A tryptophan on a β-strand, with a proline-bearing loop just beyond it, marks this site on a Schlafen AlbA-2 domain-containing protein from Pseudomonas. The binder is a helical miniprotein of 76 residues. All structures here are models, and the effects on binding are predicted from them, not measured.

Target sequence: MTFKELKGYVSSADADLVRLESVDQSLHQALLWLGFVASGEPGIYVLGVMDEQHKARVFDALRLEGIAFSGGREWCPAQVFEYLRDKGLLSGPFLKVVWTAPGQYRVVPD

Starting binder: SYEERTFRFIKKLVREAEAETDPEEVMELLNRGYFRLQVLDEDSSDYKYAKSRLDKVDEKYPEDMKKMGYANAANQ

Predicted structure:
């Protein structure tokens, strides 16, 4: 697996905002249709969510698009995904970004 | 251009990382910057400059601080 296979990843989702990092400009329209707003900085998309059910619907759509979820800190997006799944609000597998060194990562299914 | 804007944003991320004291936050800023290097031509002067700047921030951190920032394979 190469670093270039990652289309984009959720970098933050611990509050009422989902932040997505992308280098694949082909994702632009799909993200807008999901309700993301381009933030003005290149490759940053944000979406405000109203509640956990809304976040779960967004997460489900993102996983189906092949978007990964960052591991790392407590309440990183991967842990948020697991939390929503444990509550029964979300189901199915997701791709997790495991950061191993600066600029180095693995994308693993969970 | 998208490449030019990306180059400027990487430099912004470097400056933020240089000012940051929380190792977890520094590592996140670096990861966001390194991820964006893919947008630049790896043979270009912009790529080489941006990469060297990111590497320089990374080199400032002792190995044990880096371990804290990455939380290893499981990332916490």
């Amino acid at each position: 697996m190469t670093f270039k296979e990652l289309k984009g990843y959720v970098s933050s989702a611990d509050a009422d905002l989902v932040r997505l990092e992308s280098v694949d400009q082909s994702l632009h329209q799909a993200l807008l249709w999901l309700g993301f707003v381009a933030s003005g900085e290149p490759g940053i998309y944000v979406l405000g969510v109203m509640d956990e059910q809304h976040k779960a619907r967004v997460f489900d759509a993102l996983r189906l698009e092949g978007i990964a979820f960052s591991g790392g800190r407590e309440w990183c997006p991967a842990q948020v995904f697991e939390y929503l799944r444990d509550k029964g609000l979300l189901s199915g597998p997701f791709l997790k970004v495991v950061w191993t060194a600066p600029g180095q990562y693995r994308v693993v299914p969970d | 251009s998208y490449e030019e804007r990306t180059f400027r944003f990487i430099k912004k991320l470097v400056r933020e990382a240089e000012a940051e004291t929380d190792p977890e936050e520094v590592m996140e800023l670096l990861n966001r910057g390194y991820f964006r290097l893919q947008v630049l031509d790896e043979d270009s002067s912009d790529y080489k400059y941006a990469k060297s700047r990111l590497d320089k921030v990374d080199e400032k951190y002792p190995e044990d601080m880096k371990k804290m920032g990455y939380a290893n394979a499981a990332n916490q």

Swaps always refer to the binder. Each candidate is made from and compared with the reference, the best design so far, which at first is the starting binder.

## Asp22 and Arg32

What follows from Asp22→Gly, at a loop position with no steady target contact, together with Arg32→Ile, where the helix 2 arginine forms a salt bridge with target Glu21 but lies near target Arg19?

The candidate ranks lower. Ile32 still rests against Glu21 but cannot pair with its charge. Losing the bridge may outweigh any relief from repulsion, though the flexible glycine could also contribute.

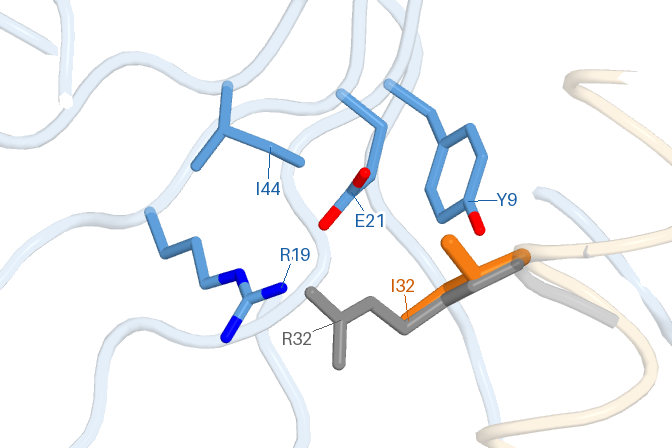
Arg32→Ile, with the old side chain gray, the new one orange, and target residues including Arg19 and Glu21 blue. Here and below, any dashes link polar atoms that lie close in one sampled model; the discussion ignores those that don't recur across predictions.

## Tyr2 and Arg32

Binder Tyr2, in helix 1, lies against target Gln25 and Pro42. What if Tyr2→Ser accompanies Arg32→Trp, which again replaces a partner of target Glu21?

The pair is predicted to be severely damaging. The binder cannot be placed reliably, so there are no contacts to interpret.

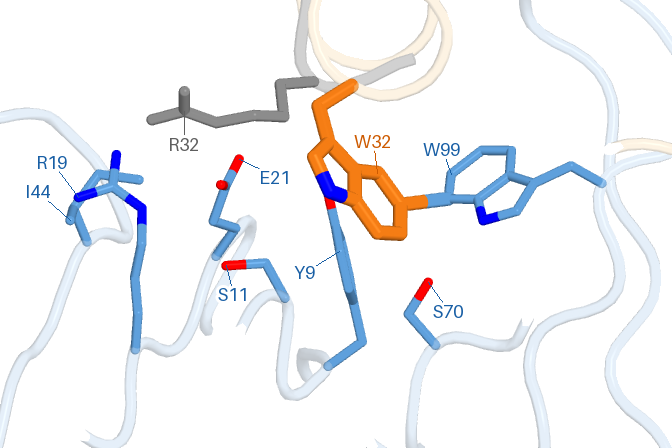
Arg32→Trp, with target Tyr9, Arg19, Glu21 and Trp99.

## Glutamate at position 2

How does Tyr2→Glu fare alone, taking the ring away from target Gln25 and Pro42?

It is predicted to be neutral and is not kept. Glu2 hydrogen-bonds to Gln25, perhaps offsetting the lost packing.

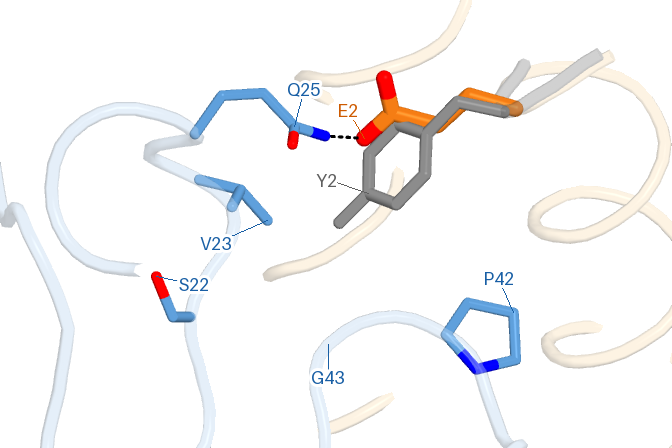
Tyr2→Glu near target Gln25 and Pro42.

## Phe9 and Asp22

Binder Phe9, in helix 1, covers target Glu41, Pro42 and Ile44. What does Phe9→Asp do alongside Asp22→Glu in the noncontacting loop position?

The result is computed to be strongly unfavorable. Glu22 stays clear of the target, while Asp9 retains packing only with Pro42 and brings negative charge near Glu41. Repulsion and lost nonpolar coverage are the likely causes.

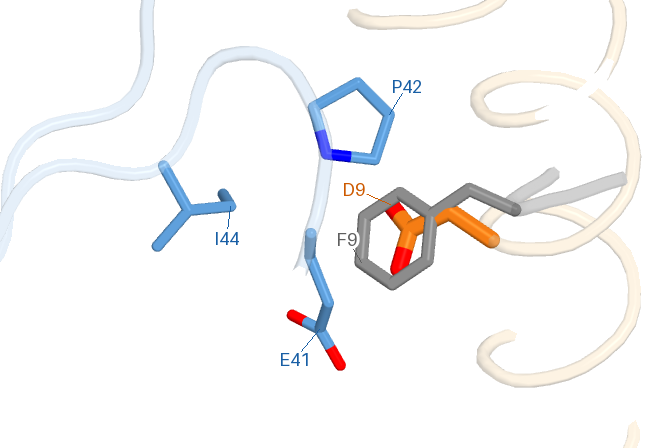
Phe9→Asp with target Glu41, Pro42 and Ile44.

## Tyr2 and Arg36

In helix 2, binder Arg36 pairs with target Glu21 and hydrogen-bonds to the target backbone at Pro42 and Gly43. What happens with Arg36→Leu plus Tyr2→Thr, beside target Gln25?

This combination ranks lower. Thr2 has no lasting contact, and Leu36 only grazes target Val23 and Pro42. Binder Phe9 also loses target Ile44, and binder Lys12 its salt bridge to target Glu41. Leucine's inability to replace the polar links probably matters.

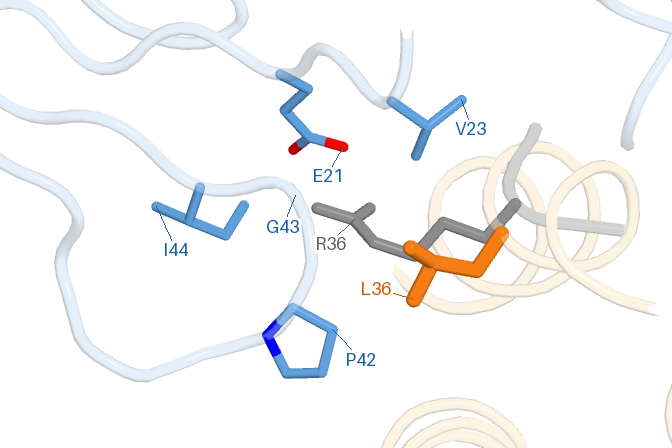
Arg36→Leu among target Glu21, Val23, Pro42 and Gly43.

## Lysine at position 2

What about Tyr2→Lys, a positive charge where the ring meets target Gln25 and Pro42?

The swap is predicted to be tolerated, and the reference stays. Lys2 hydrogen-bonds to the backbone of target Val23. With either charge accepted, this position appears permissive.

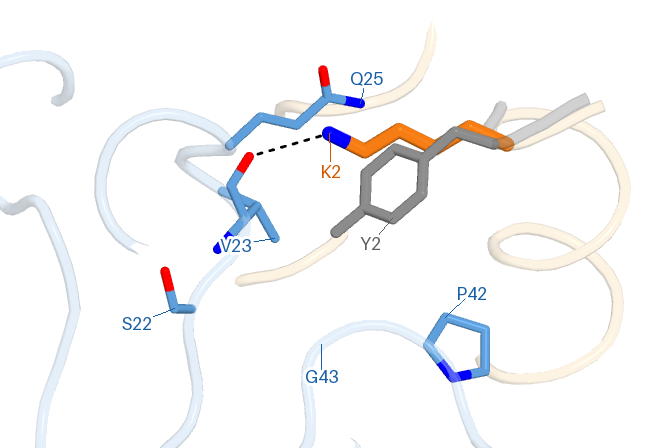
Tyr2→Lys near target Val23, Gln25 and Pro42.

## Arg5 and Arg36

Binder Arg5, in helix 1, hydrogen-bonds to the backbone of target Gly40. How does Arg5→Leu combine with Arg36→Met, opposite target Glu21?

The candidate ranks far lower, and its placement on the target is uncertain. Neither replacement can donate arginine's side-chain hydrogen bonds, a plausible cause, but their effects cannot be separated.

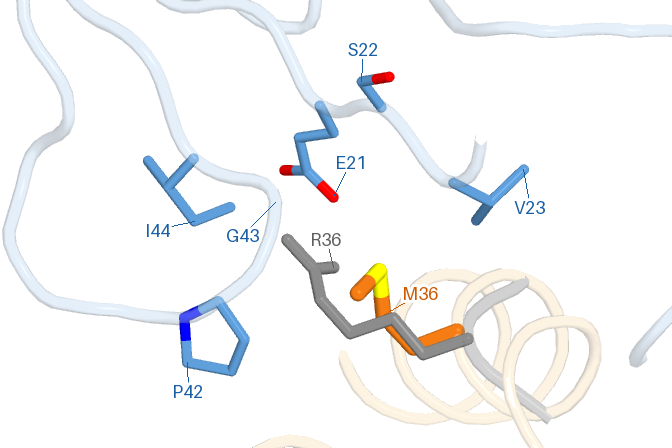
Arg36→Met with target Glu21, Pro42 and Gly43.

## Phe35 and Asn75

From helix 2, binder Phe35 nestles among target Leu6, Tyr9, Glu21, Ser22 and Val23. What comes of Phe35→Ala with Asn75→His, at a helix 4 position without steady contact?

Together they are predicted to be highly deleterious. His75 finds no partner, Ala35 scarcely reaches Val23, and binder Val39 and Glu28 lose their packing with target Val23 and Arg73, respectively. The space left by the ring is the likeliest explanation.

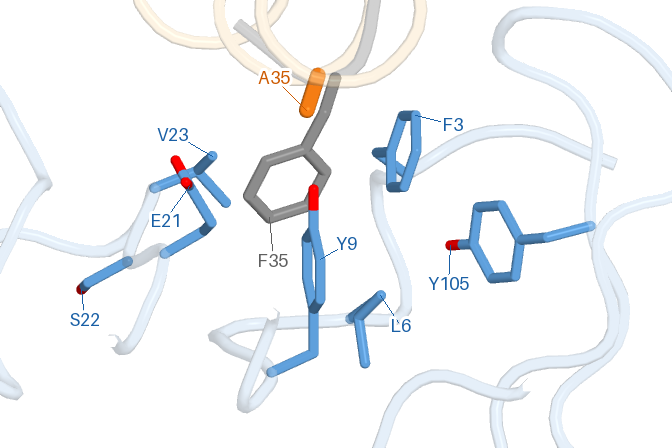
Phe35→Ala among target Leu6, Tyr9 and Val23.

## Isoleucine at position 35

How does Phe35→Ile suit that same patch around target Tyr9 and Val23?

It ranks about level and is not adopted. Ile35 contacts target Val23 and Tyr105, although binder Val39 loses Val23. A sizable hydrophobic side chain seems sufficient even without a ring.

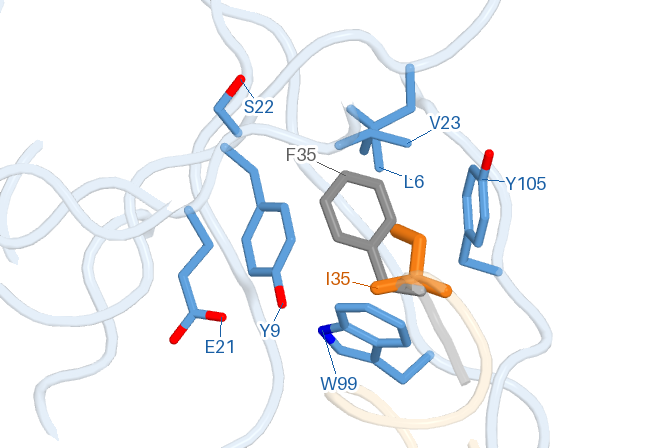
Phe35→Ile with target Tyr9, Val23 and Tyr105.

## Met27 and Arg36

Binder Met27, in helix 2, just brushes target Pro102. What results from Met27→Phe plus Arg36→His, replacing the arginine linked to target Glu21, Pro42 and Gly43?

The pair is predicted to be beneficial, and both swaps enter the reference. His36 hydrogen-bonds to Glu21 and sits against Gly43, while Phe27 has no steady contact. Histidine may work by keeping a polar link that leucine and methionine cannot, but neither swap can be credited alone.

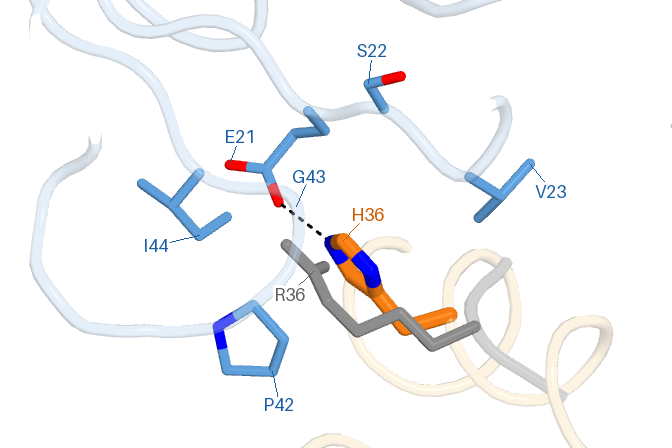
Arg36→His beside target Glu21 and Gly43.

## Glu28 and Ala73

Binder Glu28, in helix 2, lies along target Arg73 in a salt bridge, and binder Ala73, in helix 4, skims target Gly72, Val98 and Trp99. What do Glu28→Met and Ala73→Asp change?

Their joint effect is predicted to be neutral, and neither is kept. Asp73 has no steady contact. Met28 preserves the packing, and binder Glu24 picks up a bridge to Arg73, possibly compensating.

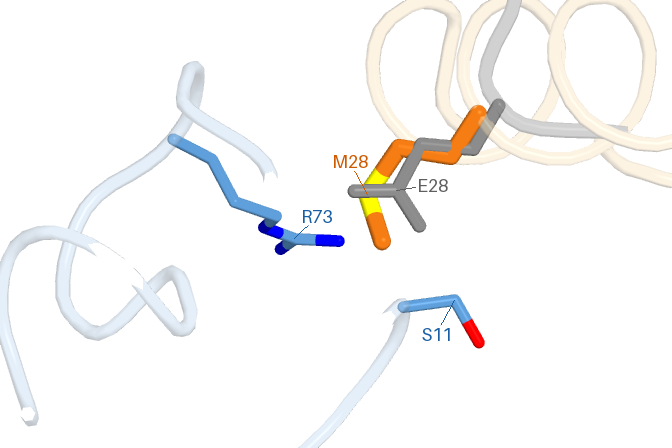
Glu28→Met with target Ser11 and Arg73.

## Glu4

Does Glu4→Arg matter, reversing a helix 1 charge that has no steady target partner?

The ranking hardly moves, so the reference stands. Arg4 likewise finds no partner, which probably explains the indifference.

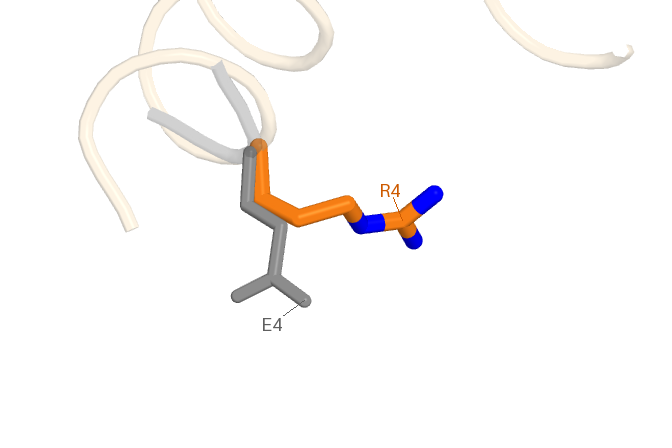
Glu4→Arg, with no target residue close enough to draw.

## Thr6

Binder Thr6, in helix 1, only just reaches target Pro42. What does the larger side chain of Thr6→Phe bring?

It is computed to be favorable and joins the reference. Phe6 lies on target Pro42 and Gly43, whose ring and bare backbone plausibly suit an aromatic face. Farther away, binder Phe27 gains target Trp99 and Ala101, while binder Tyr2 gives up Pro42 and Gly43, and binder Tyr70 leaves Trp99.

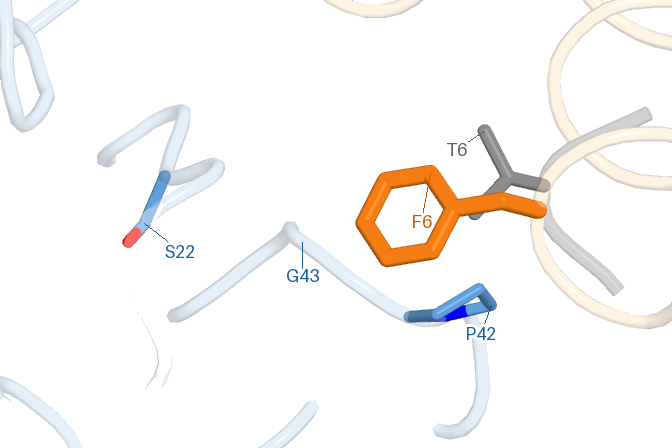
Thr6→Phe with target Ser22, Pro42 and Gly43.

## Met68

What is the effect of Met68→Leu, where helix 4 lightly touches target Trp99?

It is predicted to be tolerated but is not carried forward. Leu68 makes no steady contact, suggesting that the original touch adds little.

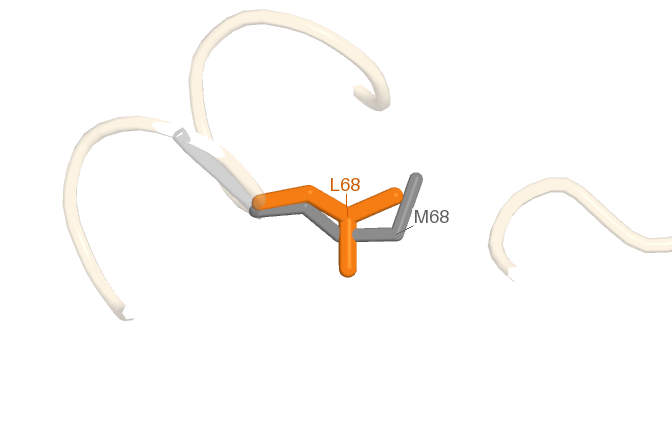
Met68→Leu, with no target residue in drawing range.

## Proline at position 28

How does Glu28→Pro fare, replacing the helix 2 glutamate paired with target Arg73?

This candidate ranks far lower. Pro28 hardly meets Arg73, the binder shifts, and its Phe27 loses target Trp99 and Ala101. Since uncharged methionine is tolerated here, proline's disruption of the helix is a likelier cause than lost charge.

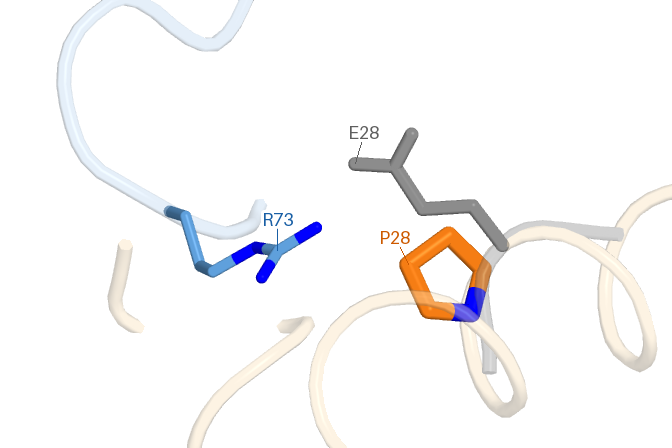
Glu28→Pro beside target Arg73.

## Gly69

Binder Gly69, in helix 4, makes glancing contact with target Trp99, Thr100 and Ala101. What happens when Gly69→Asn adds a side chain?

The swap is predicted to be very damaging. Asn69 holds no steady contact, and binder Phe27 loses target Trp99, Ala101 and Pro102 as binder Tyr70 settles on that stretch. Glycine may permit a close fit that asparagine obstructs.

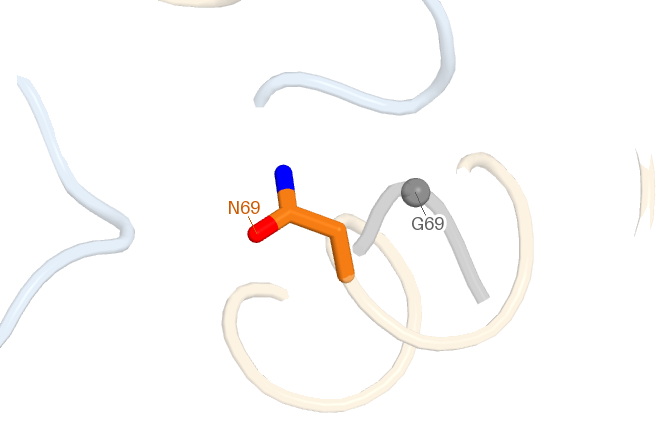
Gly69→Asn, with the old binder laid onto the new pose and no target residue near enough to draw.

## Asn31

Binder Asn31, in helix 2, rests on target Trp99 and hydrogen-bonds to the backbone of target Gly103. How does Asn31→His compare?

It is computed to be unfavorable. His31 keeps both interactions and adds target Pro102, so the contacts do not explain the result.

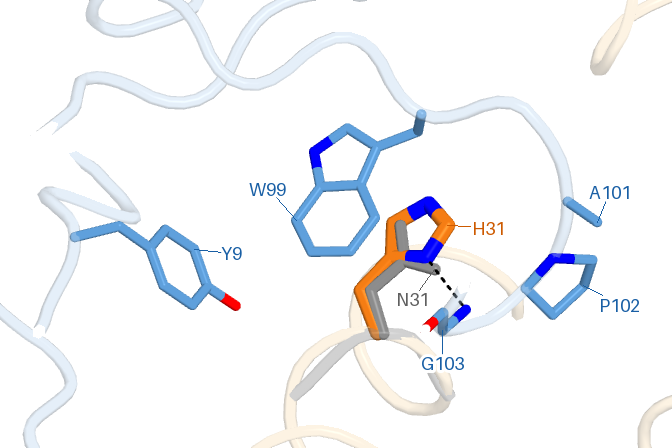
Asn31→His with target Trp99, Pro102 and Gly103.

## The resulting design

The overall best carries Thr6→Phe, Met27→Phe and Arg36→His. It ranks far higher than the start, with a confidently predicted interface.

Final binder: SYEERFFRFIKKLVREAEAETDPEEVFELLNRGYFHLQVLDEDSSDYKYAKSRLDKVDEKYPEDMKKMGYANAANQ

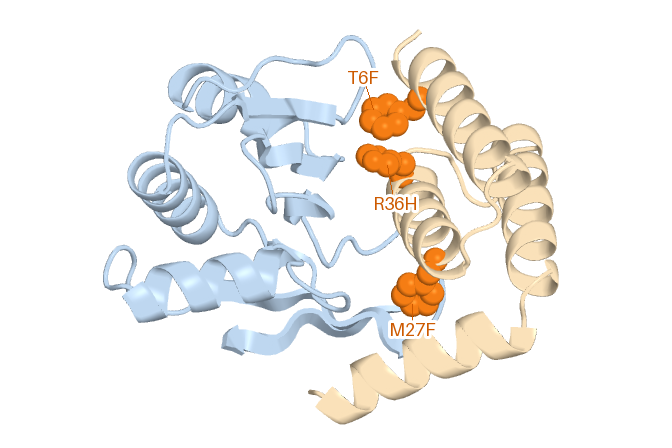
The final complex, with the target pale blue, the binder pale orange and the changed side chains as orange spheres.

On helix 1, the predictions favor aromatic rings at positions 6 and 9, covering the target loop around Pro42. On helix 2, they favor a substantial hydrophobic residue at 35 against target Val23, and Asn31 beside target Trp99 and Gly103. Paired swaps also point to polar partners for target Glu21, here binder Arg32 and His36. In the final model, binder Phe27 lies over target Trp99, Ala101 and Pro102, and a cluster of binder glutamates meets target Arg73.

Binder positions 2, 4 and 68 appear to leave room for variation. The predictions argue against proline at 28, histidine at 31 and asparagine in place of Gly69. Less directly, since these swaps come paired with others, they discourage an acid at 9, a tiny side chain at 35, and hydrophobic replacements at 32 or 36.